A minibinder against an archaeal KEOPS complex subunit

The target was a subunit, or possibly one domain of a subunit, of the KEOPS complex from Candidatus Verstraetearchaeota. The site considered here comprised a β-strand near its N-terminus and the face of a neighboring helix.

Target sequence: MLAEILIRRDYPSSSVAESIKNSLQPDNIDVPVGTTIELILDKTSLLIKVSSKDDIASFLRTVDDLLTCLQAAETTLHELGLETPTRPSDD

The starting design was a 90-residue minibinder: DSGYTLELKIKVKNKKPEKIEIPINYNGKKNVVEVEMDKKGVRIKIKRVSISFLKLLLKTIFIYVITKVYGIDEEDVVLYVEETLDDDEN

Computed backbone of the complex, before any changes:
């Protein structure tokens, strides 16, 4: 293993967390060989683990793609009125 | 509560234990990210960040760690991010 990142997000309910997890299934993310993405539900939290034994640049691109998908999924839930606590503080 | 927690691990070889602080500007605020280095690797943990901040943080910290602390790209680098920005536990 060359690099590993763990990202954690708390949601208002397990249903919201599961919806986000389903949006991040491998079919929605282009995952290169040598990279592993694990999505773990922990009650109302989603844990995202990305590991790579390839070069660091490929690892970062994969994480960036995943974050883009995550942002899109949260935006969709927000637009559907499913009240995610994703409102950022004032910029 | 709102936002994301990140733990980033980059495995490092031949490193003596030490802690360093990396200043990062985000949203007009100065943040200090503590980097812990030892034989297990480099670790950074950050809480309550937006996705936009995560993208910036990963790029900034990765470049800083790879180029300034270790010189050239090393395939055996694991980085953990330790939390230093907010106290959410109490």
């Amino acid at each position: 293993m060359l690099a590993e990142i763990l990202i954690r997000r708390d949601y208002p309910s397990s249903s919201v967390a599961e919806s986000i997890k389903n949006s991040l299934q491998p079919d929605n993310i282009d995952v290169p060989v040598g990279t592993t993405i694990e999505l773990i539900l922990d009650k109302t939290s989603l844990l995202i683990k990305v590991s790579s034994k390839d070069d660091i640049a490929s690892f970062l691109r994969t994480v960036d793609d995943l974050l883009t998908c995550l942002q899109a999924a949260e935006t969709t839930l927000h637009e559907l009125g499913l009240e995610t606590p994703t409102r950022p503080s004032d910029d | 509560d709102s936002g994301y927690t990140l733990e980033l691990k980059i495995k490092v070889k031949n490193k003596k234990p030490e802690k360093i602080e990396i200043p990062i500007n985000y949203n007009g605020k100065k943040n200090v990210v503590e980097v812990e280095m030892d034989k297990k690797g480099v670790r950074i943990k950050i809480k309550r960040v937006s996705i936009s901040f995560l993208k910036l943080l990963l790029k900034t910290i990765f470049i800083y760690v790879i180029t300034k602390v270790y010189g050239i790209d090393e395939e055996d680098v694991v980085l953990y991010v330790e939390e230093t920005l907010d106290d959410d536990e109490n």

All structures and binding outcomes described here came from computational prediction, not from measurement. Each round mutated the parent, meaning the best design so far, and was judged against it. Mutations always refer to the binder.

Round 1 paired K11->L, in the first strand, with I51->L, in the first helix, and the predicted effect was negative. One mutation removed a charge and the other moved a side-chain branch. Neither the starting design nor the variant could be placed reliably on the target, so contacts offered no explanation.

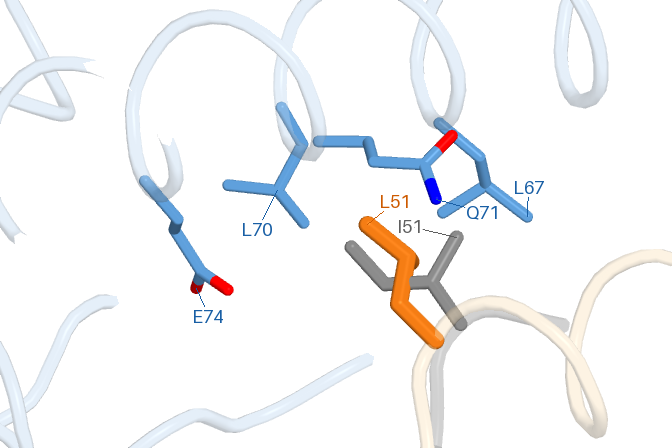
I51->L beside target L67, L70, Q71 and E74, with the old side chain in gray, the new one in orange and target residues in blue. Throughout, dashed lines are the polar contacts of just the one model drawn; the discussion ignores those that don't recur across predictions.

In round 2, E75->V and T84->A, both in the second helix, had a positive predicted effect and were carried forward. A defined pose emerged, with binder A84 resting against target A57 and binder V75 making no consistent contact. A small nonpolar side chain plausibly suited the close approach to the target helix, though the two mutations were not separated.

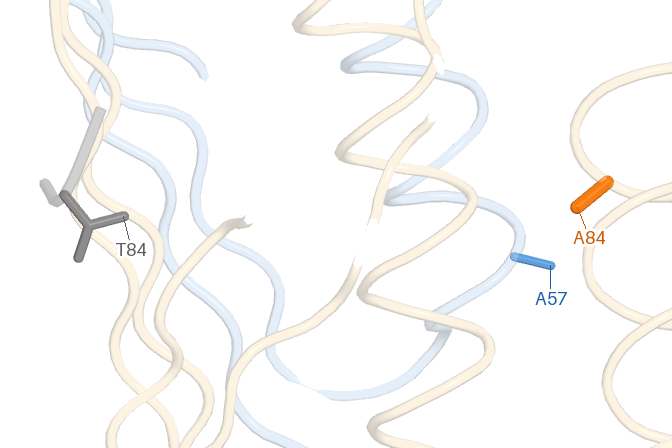
T84->A near target A57, with the old binder superimposed on the new pose.

Round 3 combined E7->N, I10->T and L58->V, with a strongly negative predicted effect. In the parent, binder E7 paired its backbone with target L6, binder I10 grazed target L2 and A3, and binder L58 lay against target L60 and V63. The variant had no reliable pose. Weaker strand formers and a shorter hydrophobic side chain could each have contributed.

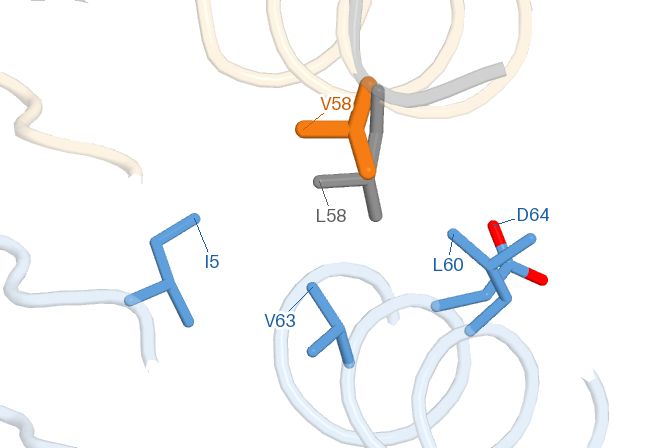
L58->V among target I5, L60, V63 and D64.

For D1->S, at the binder's N-terminus in round 4, the predicted effect was positive, and the variant became the parent. The aspartate had brushed target R9 and D10, whereas the serine brushed only D10. Removing a negative charge beside that acid may have helped. Farther away, binder L8 gained packing on target F59, binder F62 shifted from target F59 to A57, and the backbone of binder A84 hydrogen-bonded to target R61.

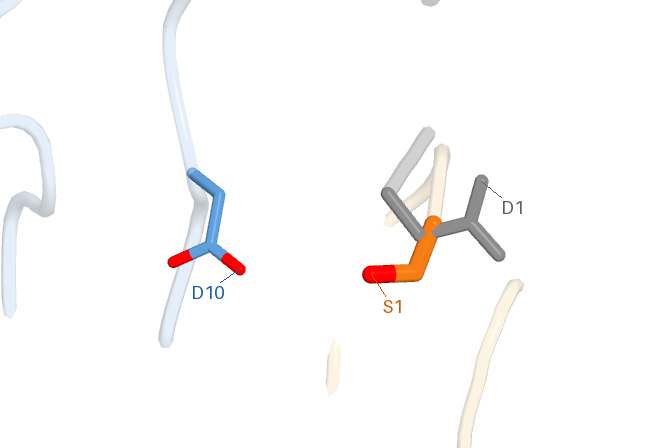
D1->S beside target D10.

Round 5 introduced L54->I in the first helix. Its predicted effect was positive, and it was kept. Both isomers packed against target L67, so the benefit may have lain in a finer fit between hydrophobic surfaces. Binder F62 returned from target A57 to F59, and binder Y80 gained a hydrogen bond to the backbone of target A57, while the backbone of binder G3 lost one to target R9.

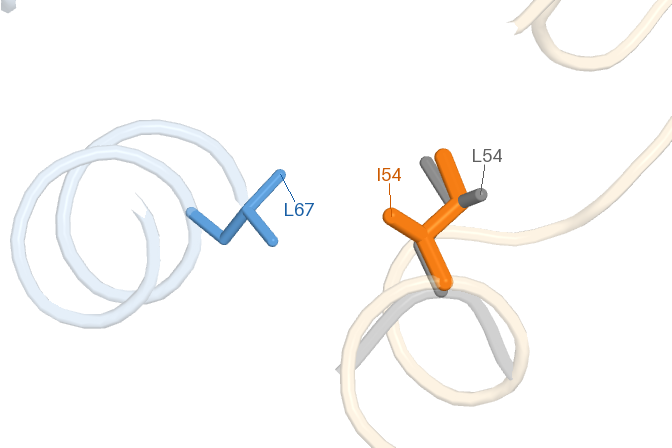
L54->I next to target L67.

L85->M, in the second helix, gave a strongly negative predicted effect in round 6. The leucine had lain against target L60 and D64, but the methionine found no stable contact. Binder V81 and A84 also lost their hold on target L60 and A57, respectively. In this setting, the more flexible side chain apparently failed to keep the helix seated.

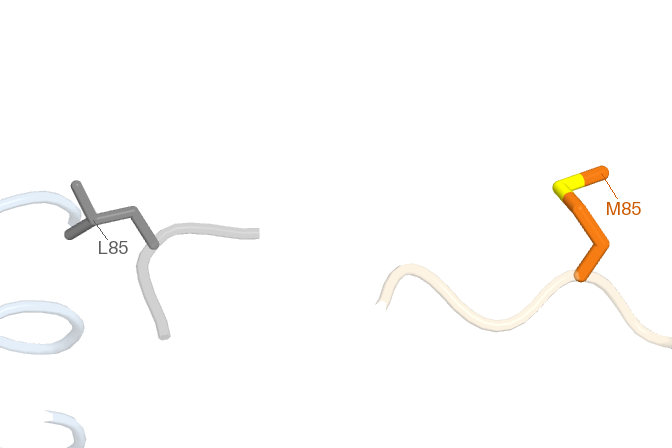
L85->M with the old binder superimposed on the new pose and no target residue near enough to draw.

Round 7 made Y4->H and E7->L in the first strand, and the predicted effect was sharply negative. Binder Y4 had packed against target I7, R9, L70 and E74 and hydrogen-bonded to E74, bridging the target's strand and helix. Histidine would offer less reach and less nonpolar surface. The variant lost its defined pose, but the change at binder E7, the backbone partner of target L6, may also have been responsible.

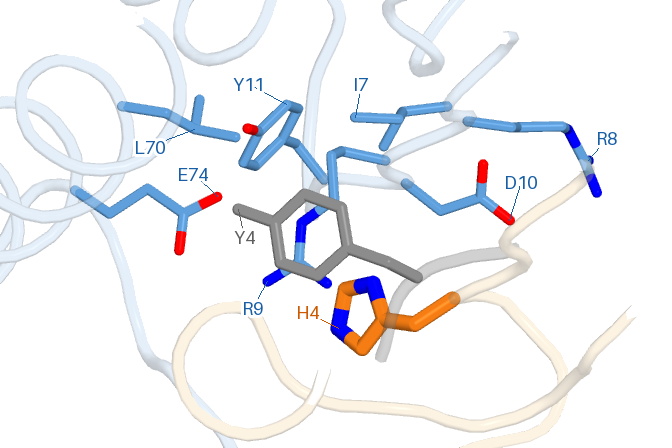
Y4->H among target residues including I7, R9, L70 and E74.

With I54->Y and L85->E in round 8, the predicted effect was heavily negative, and no dependable pose remained. Tyrosine may have been too bulky for the place isoleucine filled against target L67. Glutamate brought a negative charge to where leucine had met target L60 and D64, a poor match for both a hydrocarbon and another acid.

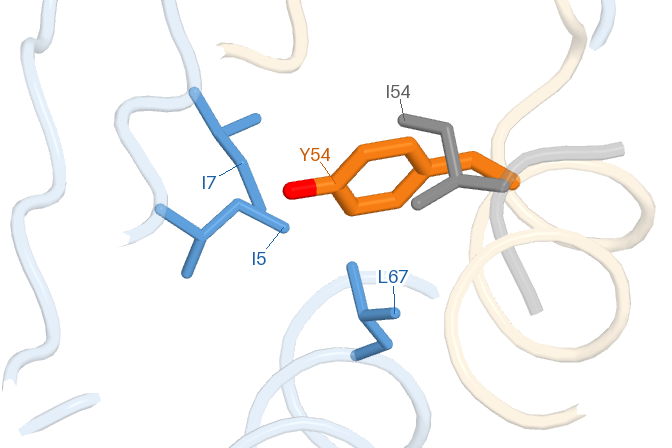
I54->Y near target I5, I7 and L67, with the variant superimposed on the parent's pose.

Round 9 tested T5->I with E7->R, for a strongly negative predicted effect. Binder T5 and E7 had formed backbone hydrogen bonds with target R8 and L6, respectively, and the variant could not be placed with confidence. Such bonds require no particular side chain, but an added arginine near target R8 may have been electrostatically unfavorable.

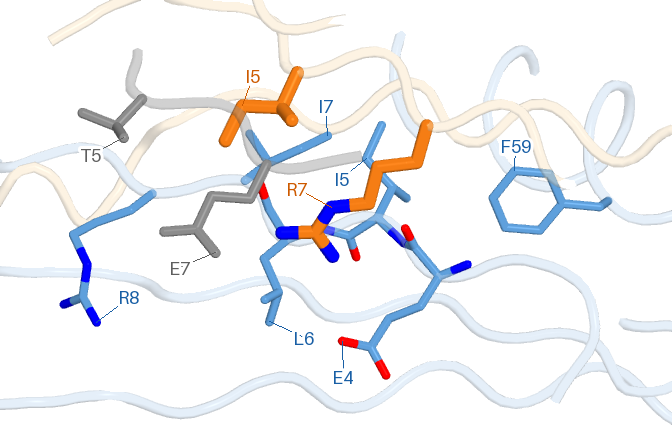
T5->I and E7->R along target E4 to R8, with the variant superimposed on the parent's pose.

The predicted effect of T5->M with A84->K, in round 10, was markedly negative. Binder T5 had paired with target R8 and binder A84 had sat against target A57, but the variant had no settled pose. A long, charged lysine may not have fitted the alanine's space, although the methionine could not be excluded as a cause.

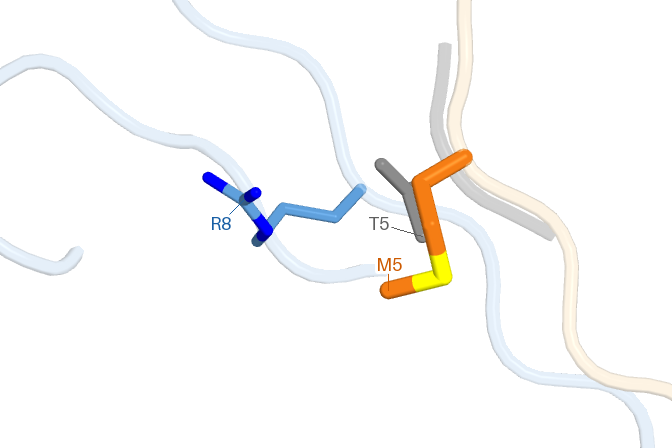
T5->M beside target R8.

Round 11 brought L8->D in the first strand and I66->Y in the first helix. The predicted effect was strongly negative. Binder L8 had packed on target I5 and F59, while binder I66 had only skimmed target I56. The binder moved to a different pose, in which neither new residue made lasting contact. The cost of burying aspartate against hydrophobic residues was a plausible cause, though it was not tested alone.

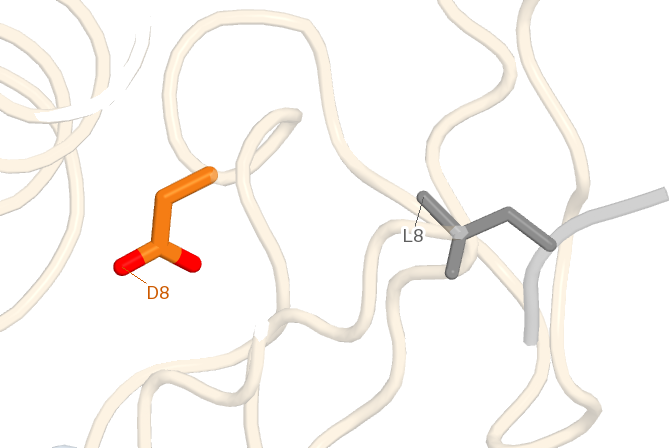
L8->D with the old binder superimposed on the new pose and no target residue within drawing range.

In round 12, the strand mutation K9->D had a large negative predicted effect. Lysine and aspartate both paired with target E4 through the backbone, so the contacts did not explain the drop. Aspartate's low strand propensity and its like charge opposite the glutamate were possible reasons.

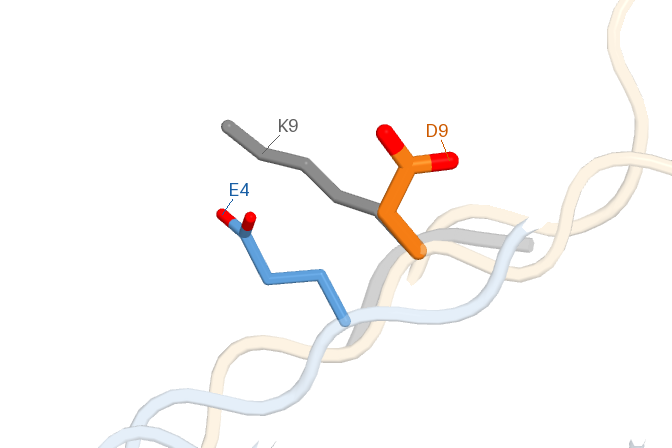
K9->D opposite target E4.

The loop mutation N27->G followed in round 13, with a negative predicted effect. The asparagine's faint contact with target D90 disappeared, while binder Y4 gained a hydrogen bond to target R9. These small shifts explained little, and glycine may simply have loosened the loop.

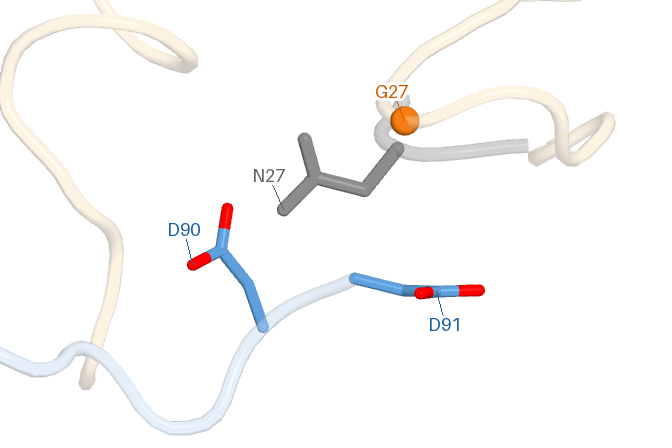
N27->G near target D90 and D91.

Round 14 made K11->R in the first strand, and the predicted effect was strongly negative. Arginine retained the lysine's charge, as well as its backbone pairing and packing with target L2. The losses were remote: binder S52 gave up a hydrogen bond to target Q71, and binder V81 and A84 left target L60 and A57. Binder G3 regained its bond to target R9. The local contacts did not reveal why the helices were disturbed.

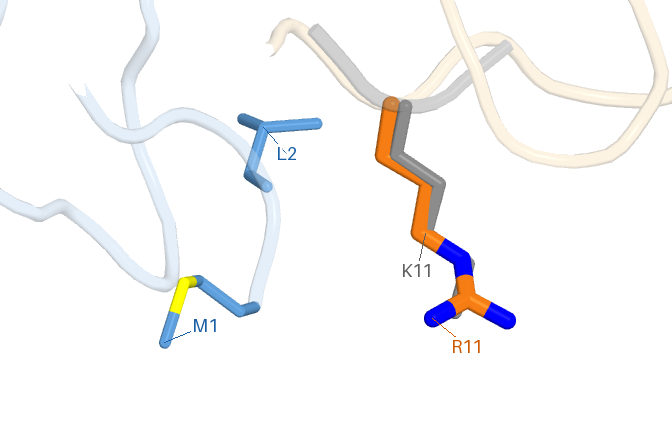
K11->R beside target M1 and L2.

For L85->H, in round 15, the predicted effect was steeply negative. The leucine's packing on target L60 and D64 gave way to an uncertain pose for the whole binder. A rigid, polar ring was probably a poor substitute for an aliphatic side chain there.

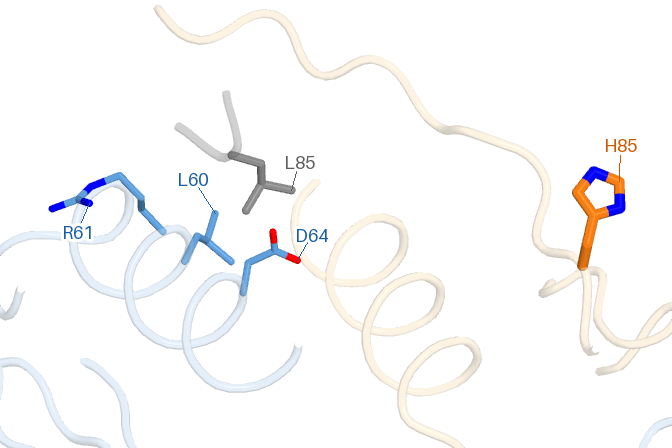
L85->H near target L60, R61 and D64, with the variant superimposed on the parent's pose.

Round 16 joined K9->H to Y80->V, giving a negative predicted effect. Binder H9 preserved the backbone pairing with target E4, though histidine is mostly uncharged. In the second helix, binder V80 still packed on target A57 but lacked the tyrosine's hydrogen bond to its backbone. Either the missing charge or the missing bond could have mattered.

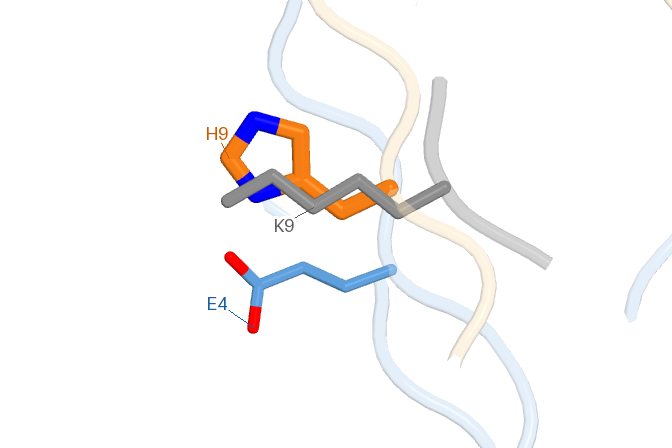
K9->H opposite target E4.

In round 17, K55->R in the first helix and L85->M in the second produced a positive predicted effect, and both were retained. Binder K55 had formed a salt bridge with target D64, packed on target L67 and hydrogen-bonded to target T68. Arginine kept all of these and added hydrogen bonds to target Q71 and the backbone of target D64, while binder S52 lost its bond to Q71. This time binder M85 lay against target L60 and D64, as the leucine had. Binder I10 and V12 also reached target M1, and binder F62 reached target A3. Since L85->M alone had fared badly on the same parent, the rescue pointed to arginine, whose broad guanidinium group can serve several acceptors at once.

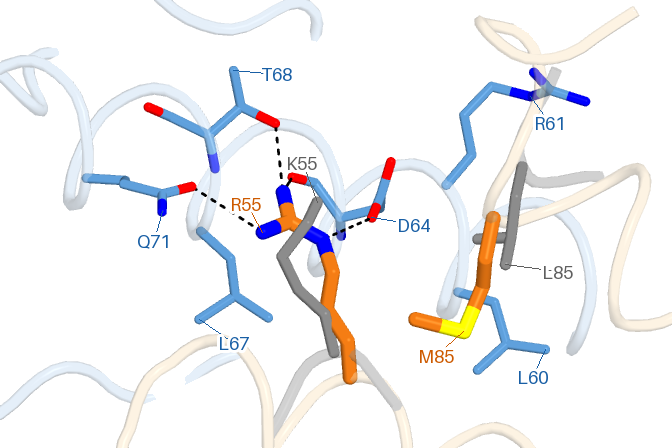
K55->R and L85->M along target L60, R61, D64, L67, T68 and Q71.

Round 18 applied K9->D to the new parent, and the predicted effect was again strongly negative. The backbone pairing with target E4 survived as before. The same result in a different background supported the inference that the aspartate side chain was ill suited to this position.

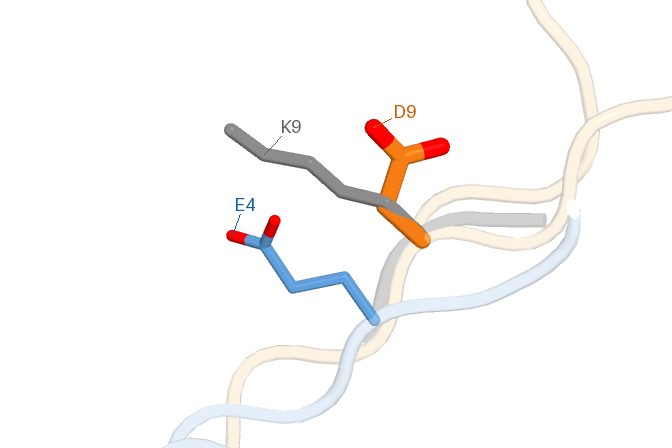
K9->D across from target E4.

Round 19 combined G3->E and T5->D in the first strand with I66->L in the first helix. The predicted effect was positive, and all were kept. Binder G3 had scarcely met target R8 and R9, whereas the glutamate packed on R9. Binder D5 kept the threonine's backbone pairing with target R8 but lost its packing there. Acids beside these arginines may have improved charge complementarity, although neither formed a salt bridge. Position 66 traded a glancing contact with target I56 for one with target M1. Binder Y80 gained packing on target I56, while binder E7 and V12 lost theirs on target L6 and M1. No single mutation could be credited.

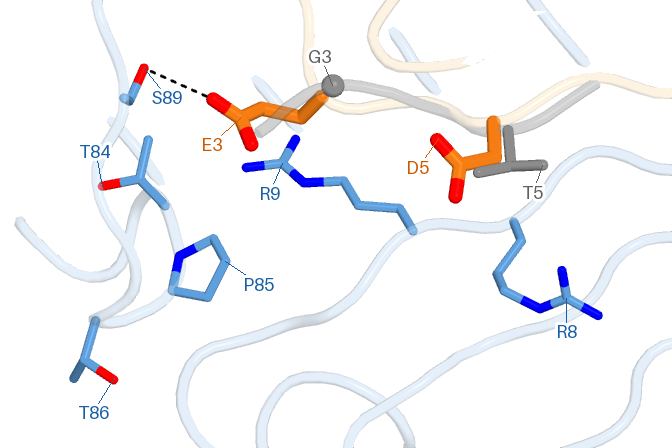
G3->E and T5->D near target R8 and R9 and the target segment from T84 to S89.

That variant was the best design overall. It was predicted to be far better than the start and had a confidently modelled interface. It carried D1->S, G3->E, T5->D, L54->I, K55->R, I66->L, E75->V, T84->A and L85->M.

Final sequence: SSEYDLELKIKVKNKKPEKIEIPINYNGKKNVVEVEMDKKGVRIKIKRVSISFIRLLLKTIFIYVLTKVYGIDEVDVVLYVEEAMDDDEN

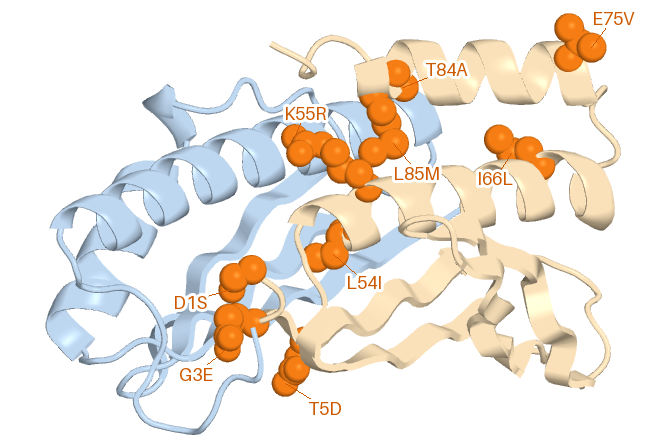
The final complex, with the target in pale blue, the binder in pale orange and side chains that differ from the start as orange spheres.

Taken together, the predictions favored a binder that extended the target's sheet and covered the adjacent helix. Binder positions 5, 7, 9 and 11 paired their backbones with target R8, L6, E4 and L2, respectively. The preferred strand had lysines at 9 and 11, acids at 3, 5 and 7 toward the target's arginines, and serine at its N-terminus. Binder Y4, L6 and L8 supplied packing, the tyrosine on target I7, R9 and L70 and the leucines on target I5.

In the first helix, the predictions favored aliphatic side chains at 51, 54 and 58 against target L67, L70, V63 and I5, with isoleucine preferred at 54. Phenylalanine at 62 covered the patch around target I56, F59 and L60, and arginine at 55 engaged target D64, T68 and Q71. The second helix offered Y80, V81, a small A84 and a nonpolar residue at 85 to target A57 and L60, with methionine at 85 succeeding only alongside binder R55. Just beyond it, binder D87 formed a salt bridge with target R61.

The clearest predicted liabilities were aspartate at binder position 9, arginine at 11, histidine at 85 and, less severely, glycine at 27. Charges at binder positions 8, 84 and 85, tyrosine at 54 and replacement of binder Y4, E7, L58 or Y80 were also disfavored, though only in combination with other mutations.